Engineer: The target is Dodecin domain-containing protein: MTTIKIVELMGVSSKSWKDAAKEAVKEASKTIRNIQGIDVINQTASVEGGEIVSYRVNLKLSFKVEEEHQ

The starting minibinder is: SVVVTFDENKGFAPVFARLRAEAERLEPGVRLNMSGEITIDADGRVTIHQVVTYENGDTLTFDGASVPDEDDPDLVTVTFDETRTPN

Modelled complex:
Amino acid sequence: MTTIKIVELMGVSSKSWKDAAKEAVKEASKTIRNIQGIDVINQTASVEGGEIVSYRVNLKLSFKVEEEHQ
Amino acid sequence: SVVVTFDENKGFAPVFARLRAEAERLEPGVRLNMSGEITIDADGRVTIHQVVTYENGDTLTFDGASVPDEDDPDLVTVTFDETRTPN
Repeated sequence: MTTIKIVELMGVSSKSWKDAAKEAVKEASKTIRNIQGIDVINQTASVEGGEIVSYRVNLKLSFKVEEEHQ
Repeated sequence: SVVVTFDENKGFAPVFARLRAEAERLEPGVRLNMSGEITIDADGRVTIHQVVTYENGDTLTFDGASVPDEDDPDLVTVTFDETRTPN
């Protein structure tokens, strides 16, 4: 039996939405094992002087829960 | 109203340039700053909110949401609502 846990994260980048998502997953992987995937909820950006200055990605990260403690 | 058709995968610079040009046309020779938000939701719909602040205190707000272009599936079209608030 497989149990999947989901956590919600926001990635932030000055470069791109792709980089924002990549950085969020990288940071999460430091403490979360068995990451299965992500589901992007939305992408936002702050604009100043006609240029994007911050990219944000809201995502749900799924990972497999280890069952050793049944 | 301002209408922009563009390829969102190539960035939003054409949108900001068009909005800045319109803001400059509406108050010629007045310094302005432009700031705002872009949102892309789970369905891929793009919402663009931009606020223009003129040095004389006037503000101009652009709000629009994308629809797919009828002729080119790689493009989206945004029609902006404008709200002007004199100082």

Analyst: Every structure and outcome here is a prediction, and none comes from measurement.

Engineer: In the first round, would T to N at position 39 give me a better binder?

Analyst: Yes, it is predicted to be better, and it becomes the reference, our running best. On the binder's second strand, N39 keeps threonine's packing against target T44 and adds a hydrogen bond to target N42, plausibly through its amide's longer reach. Binder I38 also gains contact with target A45.

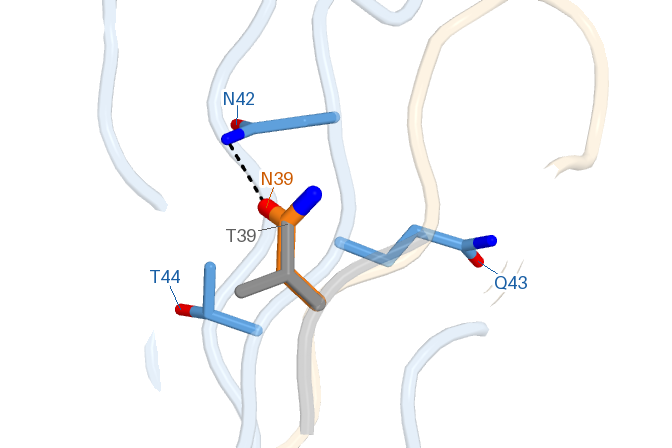
T to N at position 39 beside target N42, Q43 and T44, with the old side chain gray, the new orange and the target blue. These views use one predicted model apiece and draw its polar contacts as dashes; a bond that most other predictions lack is treated as absent in the text.

Engineer: How does G to Y at position 36 compare with the reference?

Analyst: It is predicted to bind far worse. Binder G36, on the second strand, forms a backbone hydrogen bond with target V47. Tyrosine yields no reliable pose, perhaps because its ring crowds the paired strands.

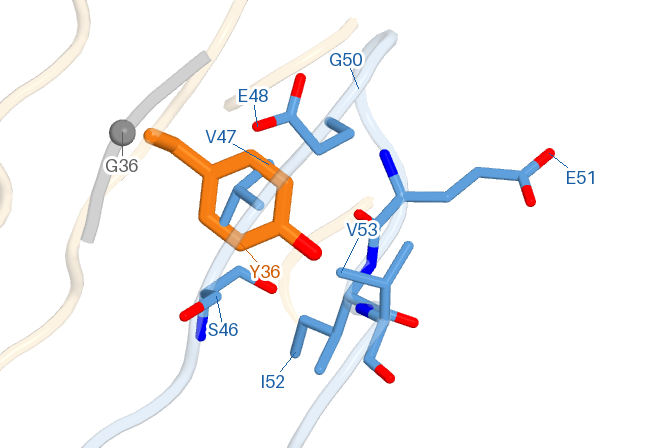
G to Y at position 36, overlaid on the reference pose near target S46, V47 and E48.

Engineer: Should E to V at position 37 keep, gain or lose binding?

Analyst: It is likely to lose binding. On that same strand, E37 hydrogen-bonds to target S46 and forms a salt bridge with target R56. Valine, short and nonpolar, can do neither and only grazes target A45.

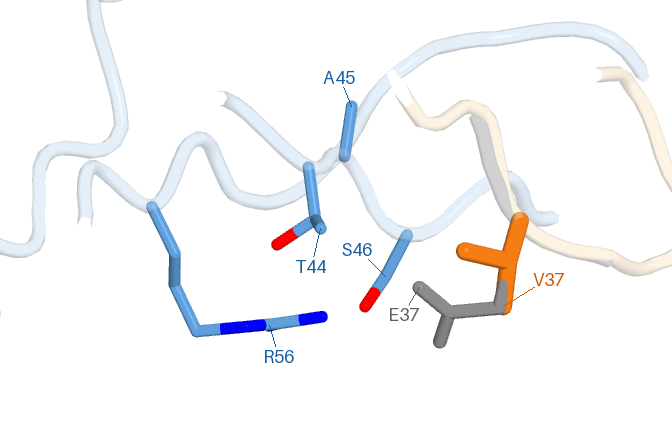
E to V at position 37 near target A45, S46 and R56.

Engineer: Would S to M at position 35 with E to D at position 37 improve the binder?

Analyst: No, the prediction is worse. Second-strand S35 only brushes target V47 and E48, whereas methionine rests against E48. D37 keeps the R56 salt bridge but loses the S46 hydrogen bond. Its shorter reach may be responsible, though the edits are not separated.

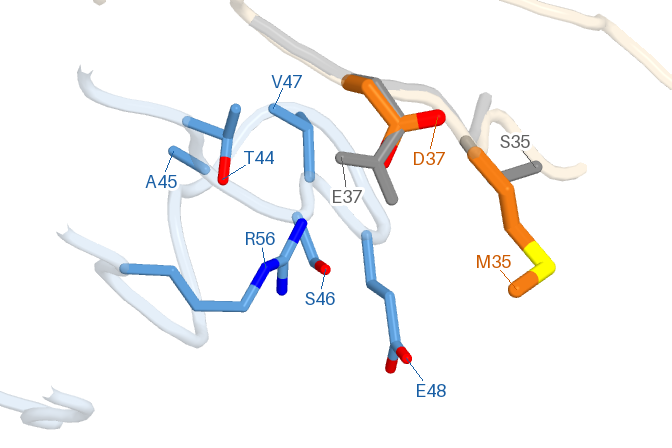
S to M at position 35 and E to D at position 37 near target S46, E48 and R56.

Engineer: How does G to W at position 36 fare?

Analyst: Predicted binding is far worse. Where glycine pairs with the backbone of target V47, tryptophan gives no dependable complex. As with tyrosine, I infer a lack of room.

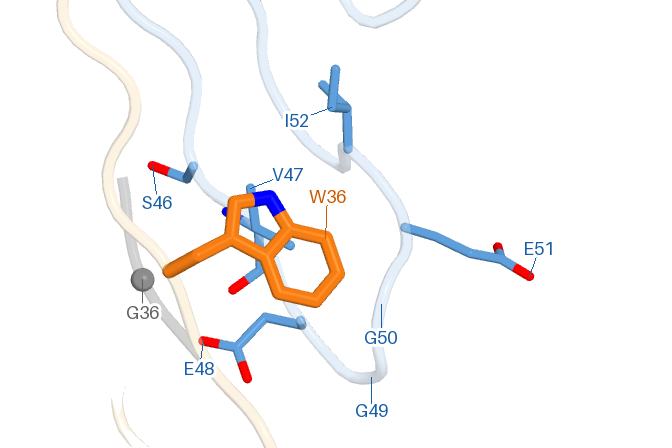
G to W at position 36, overlaid on the reference pose near target V47, E48 and G49.

Engineer: What is expected of A to E at position 42?

Analyst: It is likely to keep about the same binding, so the reference stands. This binder loop residue retains its backbone hydrogen bond with target I41. Glutamate also leans against I41, to no evident benefit.

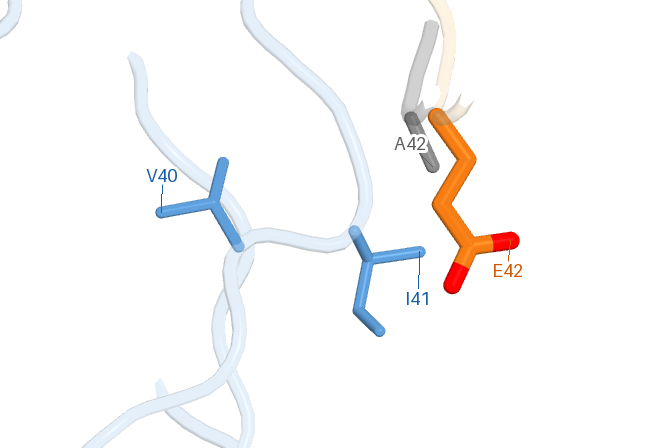
A to E at position 42 beside target V40 and I41.

Engineer: Would I do better with E to Q at position 37 and I to Q at position 40?

Analyst: No, the prediction is far worse, with no trustworthy pose. Position 37 loses the charge that pairs with target R56. Second-strand I40, which lies against target W17 and bonds to the Q43 backbone, turns polar. Either change could be costly.

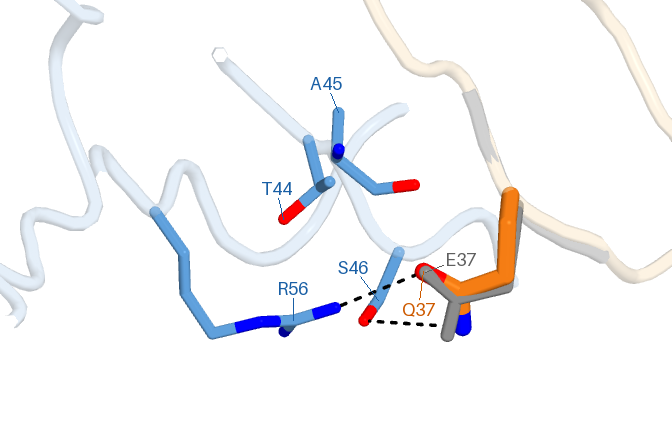
E to Q at position 37 near target S46 and R56.

Engineer: How do V to I at position 46 and Q to Y at position 50 compare with the reference?

Analyst: The pair is predicted to bind better and becomes the reference. Both sit on the binder's third strand, where position 46 has no consistent target contact before or after. Y50 keeps glutamine's packing on target V47 and adds a hydrogen bond to the backbone of target G50. A ring with a hydroxyl suits both jobs, but neither edit is isolated.

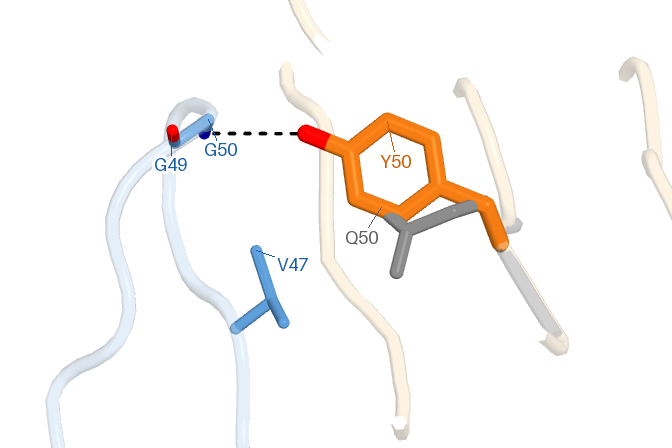
Q to Y at position 50 beside target V47, G49 and G50.

Engineer: What should follow from F to Y at position 12, G to L at position 36 and I to A at position 38?

Analyst: A large predicted loss, with no credible pose. F12, on the first helix, rests on target W17 and here gains a hydroxyl. Leucine adds bulk opposite target V47. Alanine strips away the second-strand side chain that contacts target W17, A45, V47 and I52. The blame cannot be divided.

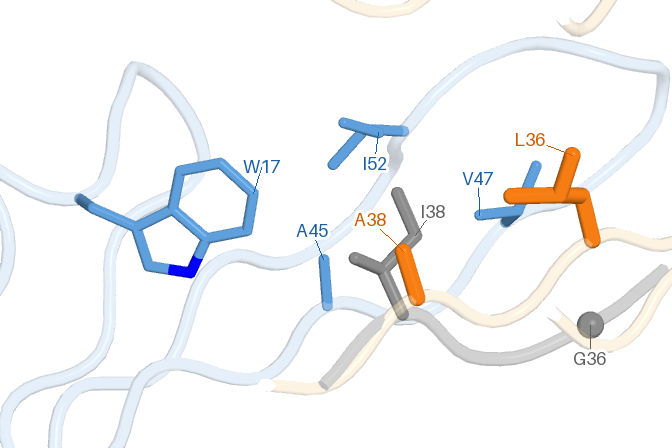
I to A at position 38 and G to L at position 36, overlaid on the reference pose near target W17, A45, V47 and I52.

Engineer: Would S to K at position 35 give me a better binder?

Analyst: No, a predicted equivalent, which is not carried forward. Like serine, lysine only skims target V47 and E48, and no salt bridge appears despite the nearby acid.

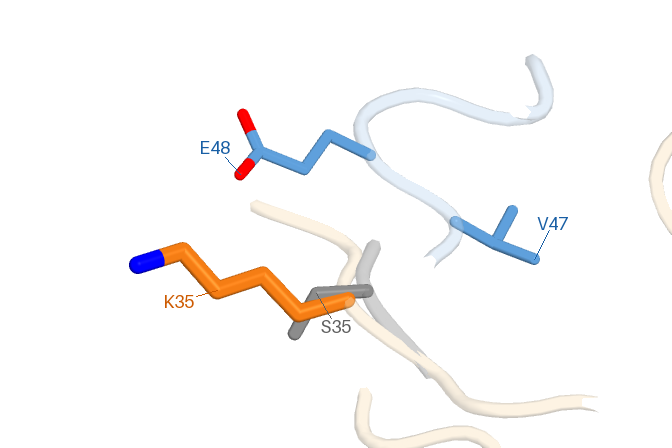
S to K at position 35 near target V47 and E48.

Engineer: How does L to V at position 26 compare?

Analyst: It is predicted to bind comparably, and the reference stays. Neither residue at this first-helix position has a lasting target contact. Binder I38 loses contact with target W17, apparently at little cost.

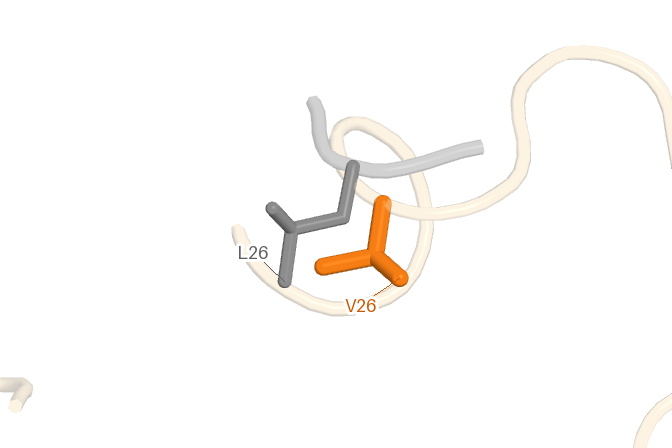
L to V at position 26, with no target residue close enough to draw.

Engineer: Should F to L at position 16 keep, gain or lose binding?

Analyst: It is likely to lose binding. From the first helix, F16 covers target V47 and G50, while leucine reaches only V47. Binder Y50 also loses its hydrogen bond to target G50, so the broad ring may help seat that loop.

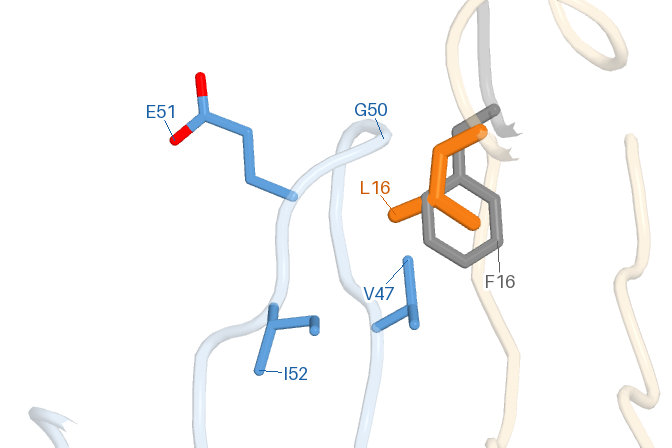
F to L at position 16 near target V47, G50 and I52.

Engineer: Would F to K at position 16 with Y to Q at position 50 be an improvement?

Analyst: No, it is predicted to be far worse, and no convincing pose emerges. Both rings that meet target V47 and G50 are gone. Glutamine was tolerated at position 50 earlier, so I suspect the charged lysine against nonpolar V47.

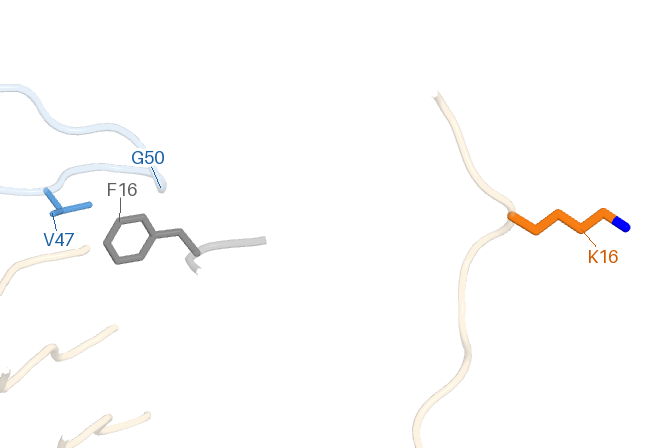
F to K at position 16, overlaid on the reference pose beside target V47 and G50.

Engineer: How do G to P at position 36 and I to V at position 40 fare?

Analyst: Predicted binding is far worse, without a reliable pose. Proline lacks the backbone NH used in strand pairing and could disrupt the link to target V47. Valine offers target W17 less surface than isoleucine. Their effects are not separable.

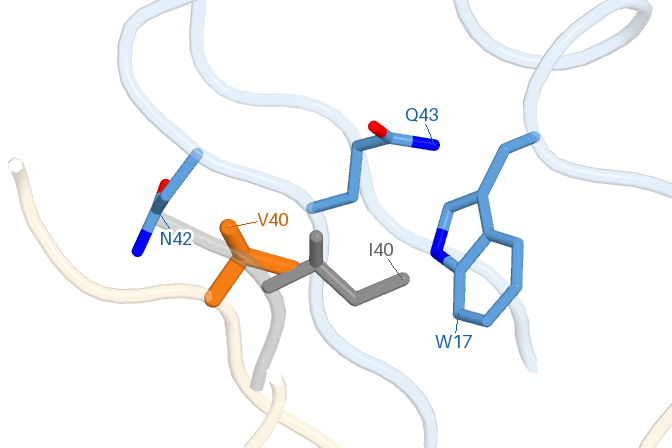
I to V at position 40, overlaid on the reference pose near target W17, N42 and Q43.

Engineer: What is expected of F to L at position 12?

Analyst: It is likely to lose a great deal of binding. Phenylalanine sits against target W17, whereas leucine only grazes W17 and I52. Binder Y50's hydrogen bond to target G50 goes too. The tryptophan seems to need a large, flat partner.

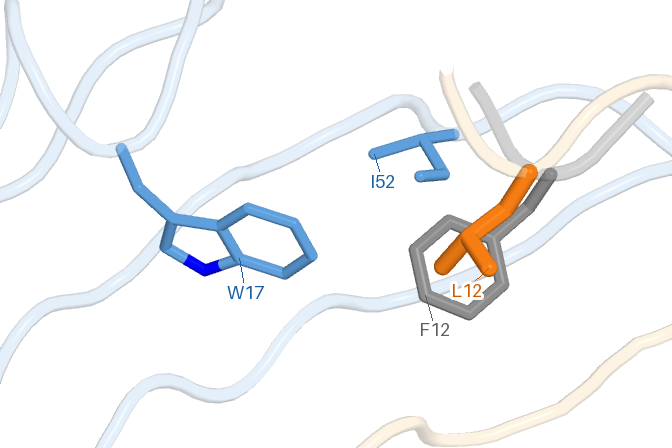
F to L at position 12 near target W17 and I52.

Engineer: Would I gain from E to K at position 37, I to L at position 38 and Y to A at position 50?

Analyst: No, the prediction is far worse, with no dependable complex. Lysine puts a positive charge near target R56, leucine reshapes the contact with target W17, A45, V47 and I52, and alanine removes the tyrosine's ring and hydroxyl. Any could contribute.

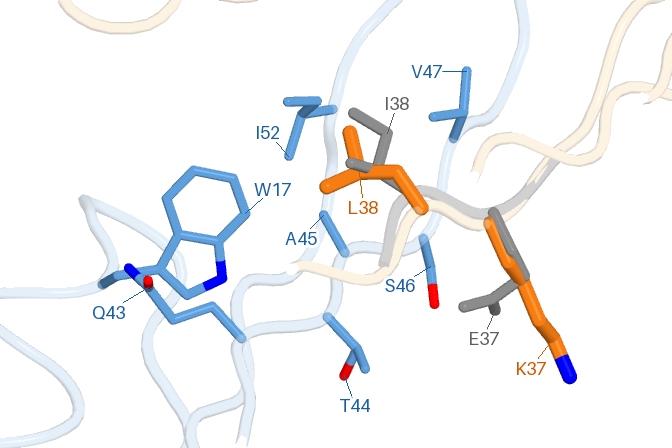
I to L at position 38 and E to K at position 37 near target W17, A45, S46, V47 and I52.

Engineer: How do F to V at position 16, M to I at position 34 and S to E at position 35 compare with the reference?

Analyst: They are predicted to bind far worse, with no trustworthy pose. Valine shrinks the cover over target V47 and G50. Isoleucine adds branching where second-strand M34 bonds to the backbone of target G49, and glutamate may repel target E48. The earlier leucine result makes position 16 one suspect.

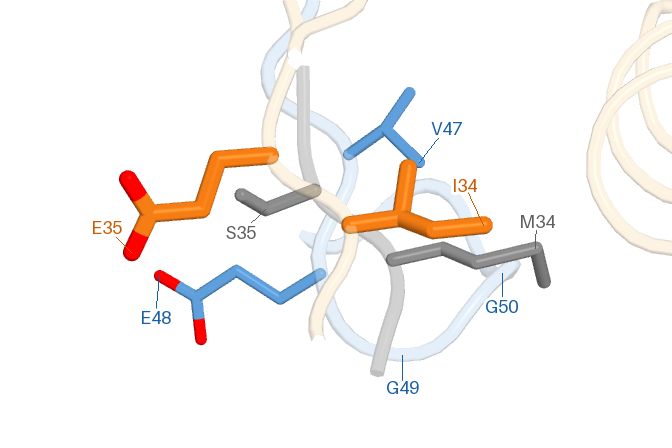
M to I at position 34 and S to E at position 35 near target V47, E48 and G49.

Engineer: What should follow from L to F at position 32, M to D at position 34 and S to K at position 35?

Analyst: A predicted gain, making this the reference. D34 keeps the backbone bond with target G49 and now packs against it, as does binder R20 from the first helix. Second-strand position 32 still has no regular target contact, and K35 only brushes target V47 and E48. Lysine alone changed little, so the gain may involve the other edits or the combination, perhaps through a closer fit around G49.

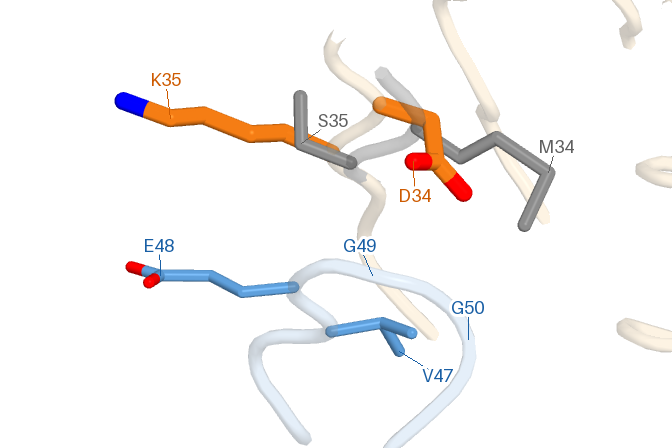
M to D at position 34 and S to K at position 35 near target V47, E48 and G49.

Engineer: Would E to K at position 37 with A to F at position 42 give me a better binder?

Analyst: No, a worse one is predicted. K37 rests on target T44 but loses glutamate's links to S46 and R56. F42 keeps the backbone bond with target I41, and binder D34 gains a hydrogen bond to the target G50 backbone. Charge reversal is the likelier cause, though it is not isolated.

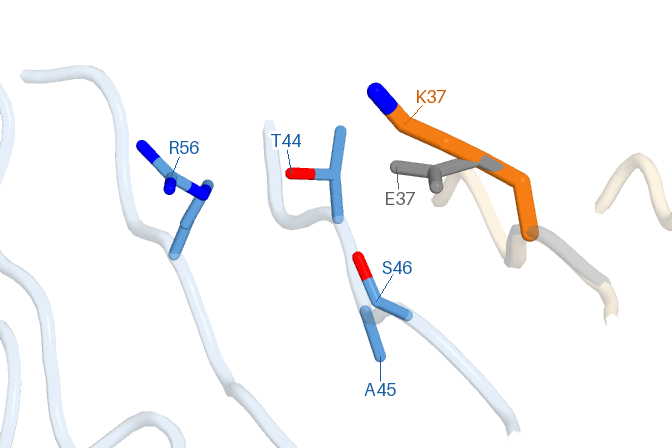
E to K at position 37 near target T44, S46 and R56.

Engineer: Which design is best overall?

Analyst: The one carrying F32, D34, K35, N39, I46 and Y50, predicted to bind far better than the start, with a confidently modelled interface: SVVVTFDENKGFAPVFARLRAEAERLEPGVRFNDKGEINIDADGRITIHYVVTYENGDTLTFDGASVPDEDDPDLVTVTFDETRTPN

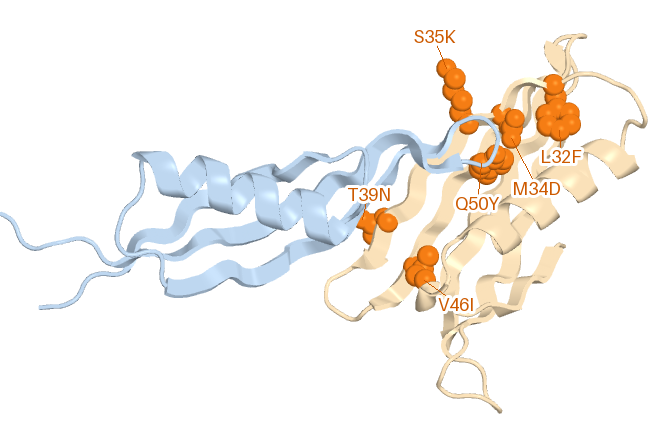
The final complex, with the target pale blue, the binder pale orange and side chains that differ from the start as orange spheres.

Engineer: What does this target want from a binder?

Analyst: The predictions favor a strand that pairs with the target's backbone, through binder positions 34, 36, 38, 40 and 42. Around it, they favor F12 against target W17 and F16 over target V47 and G50, with isoleucines at 38 and 40 completing the nonpolar surface, though those were only changed alongside other edits. The favored polar contacts are E37 to target S46 and R56, N39 to target N42, and Y50 to the target G50 backbone. D34 and R20 fit around target G49, while positions 26, 35 and 42 tolerate some change.

The predictions argue against adding bulk to G36, replacing the phenylalanines at 12 and 16 with smaller residues, and removing or reversing the negative charge at 37.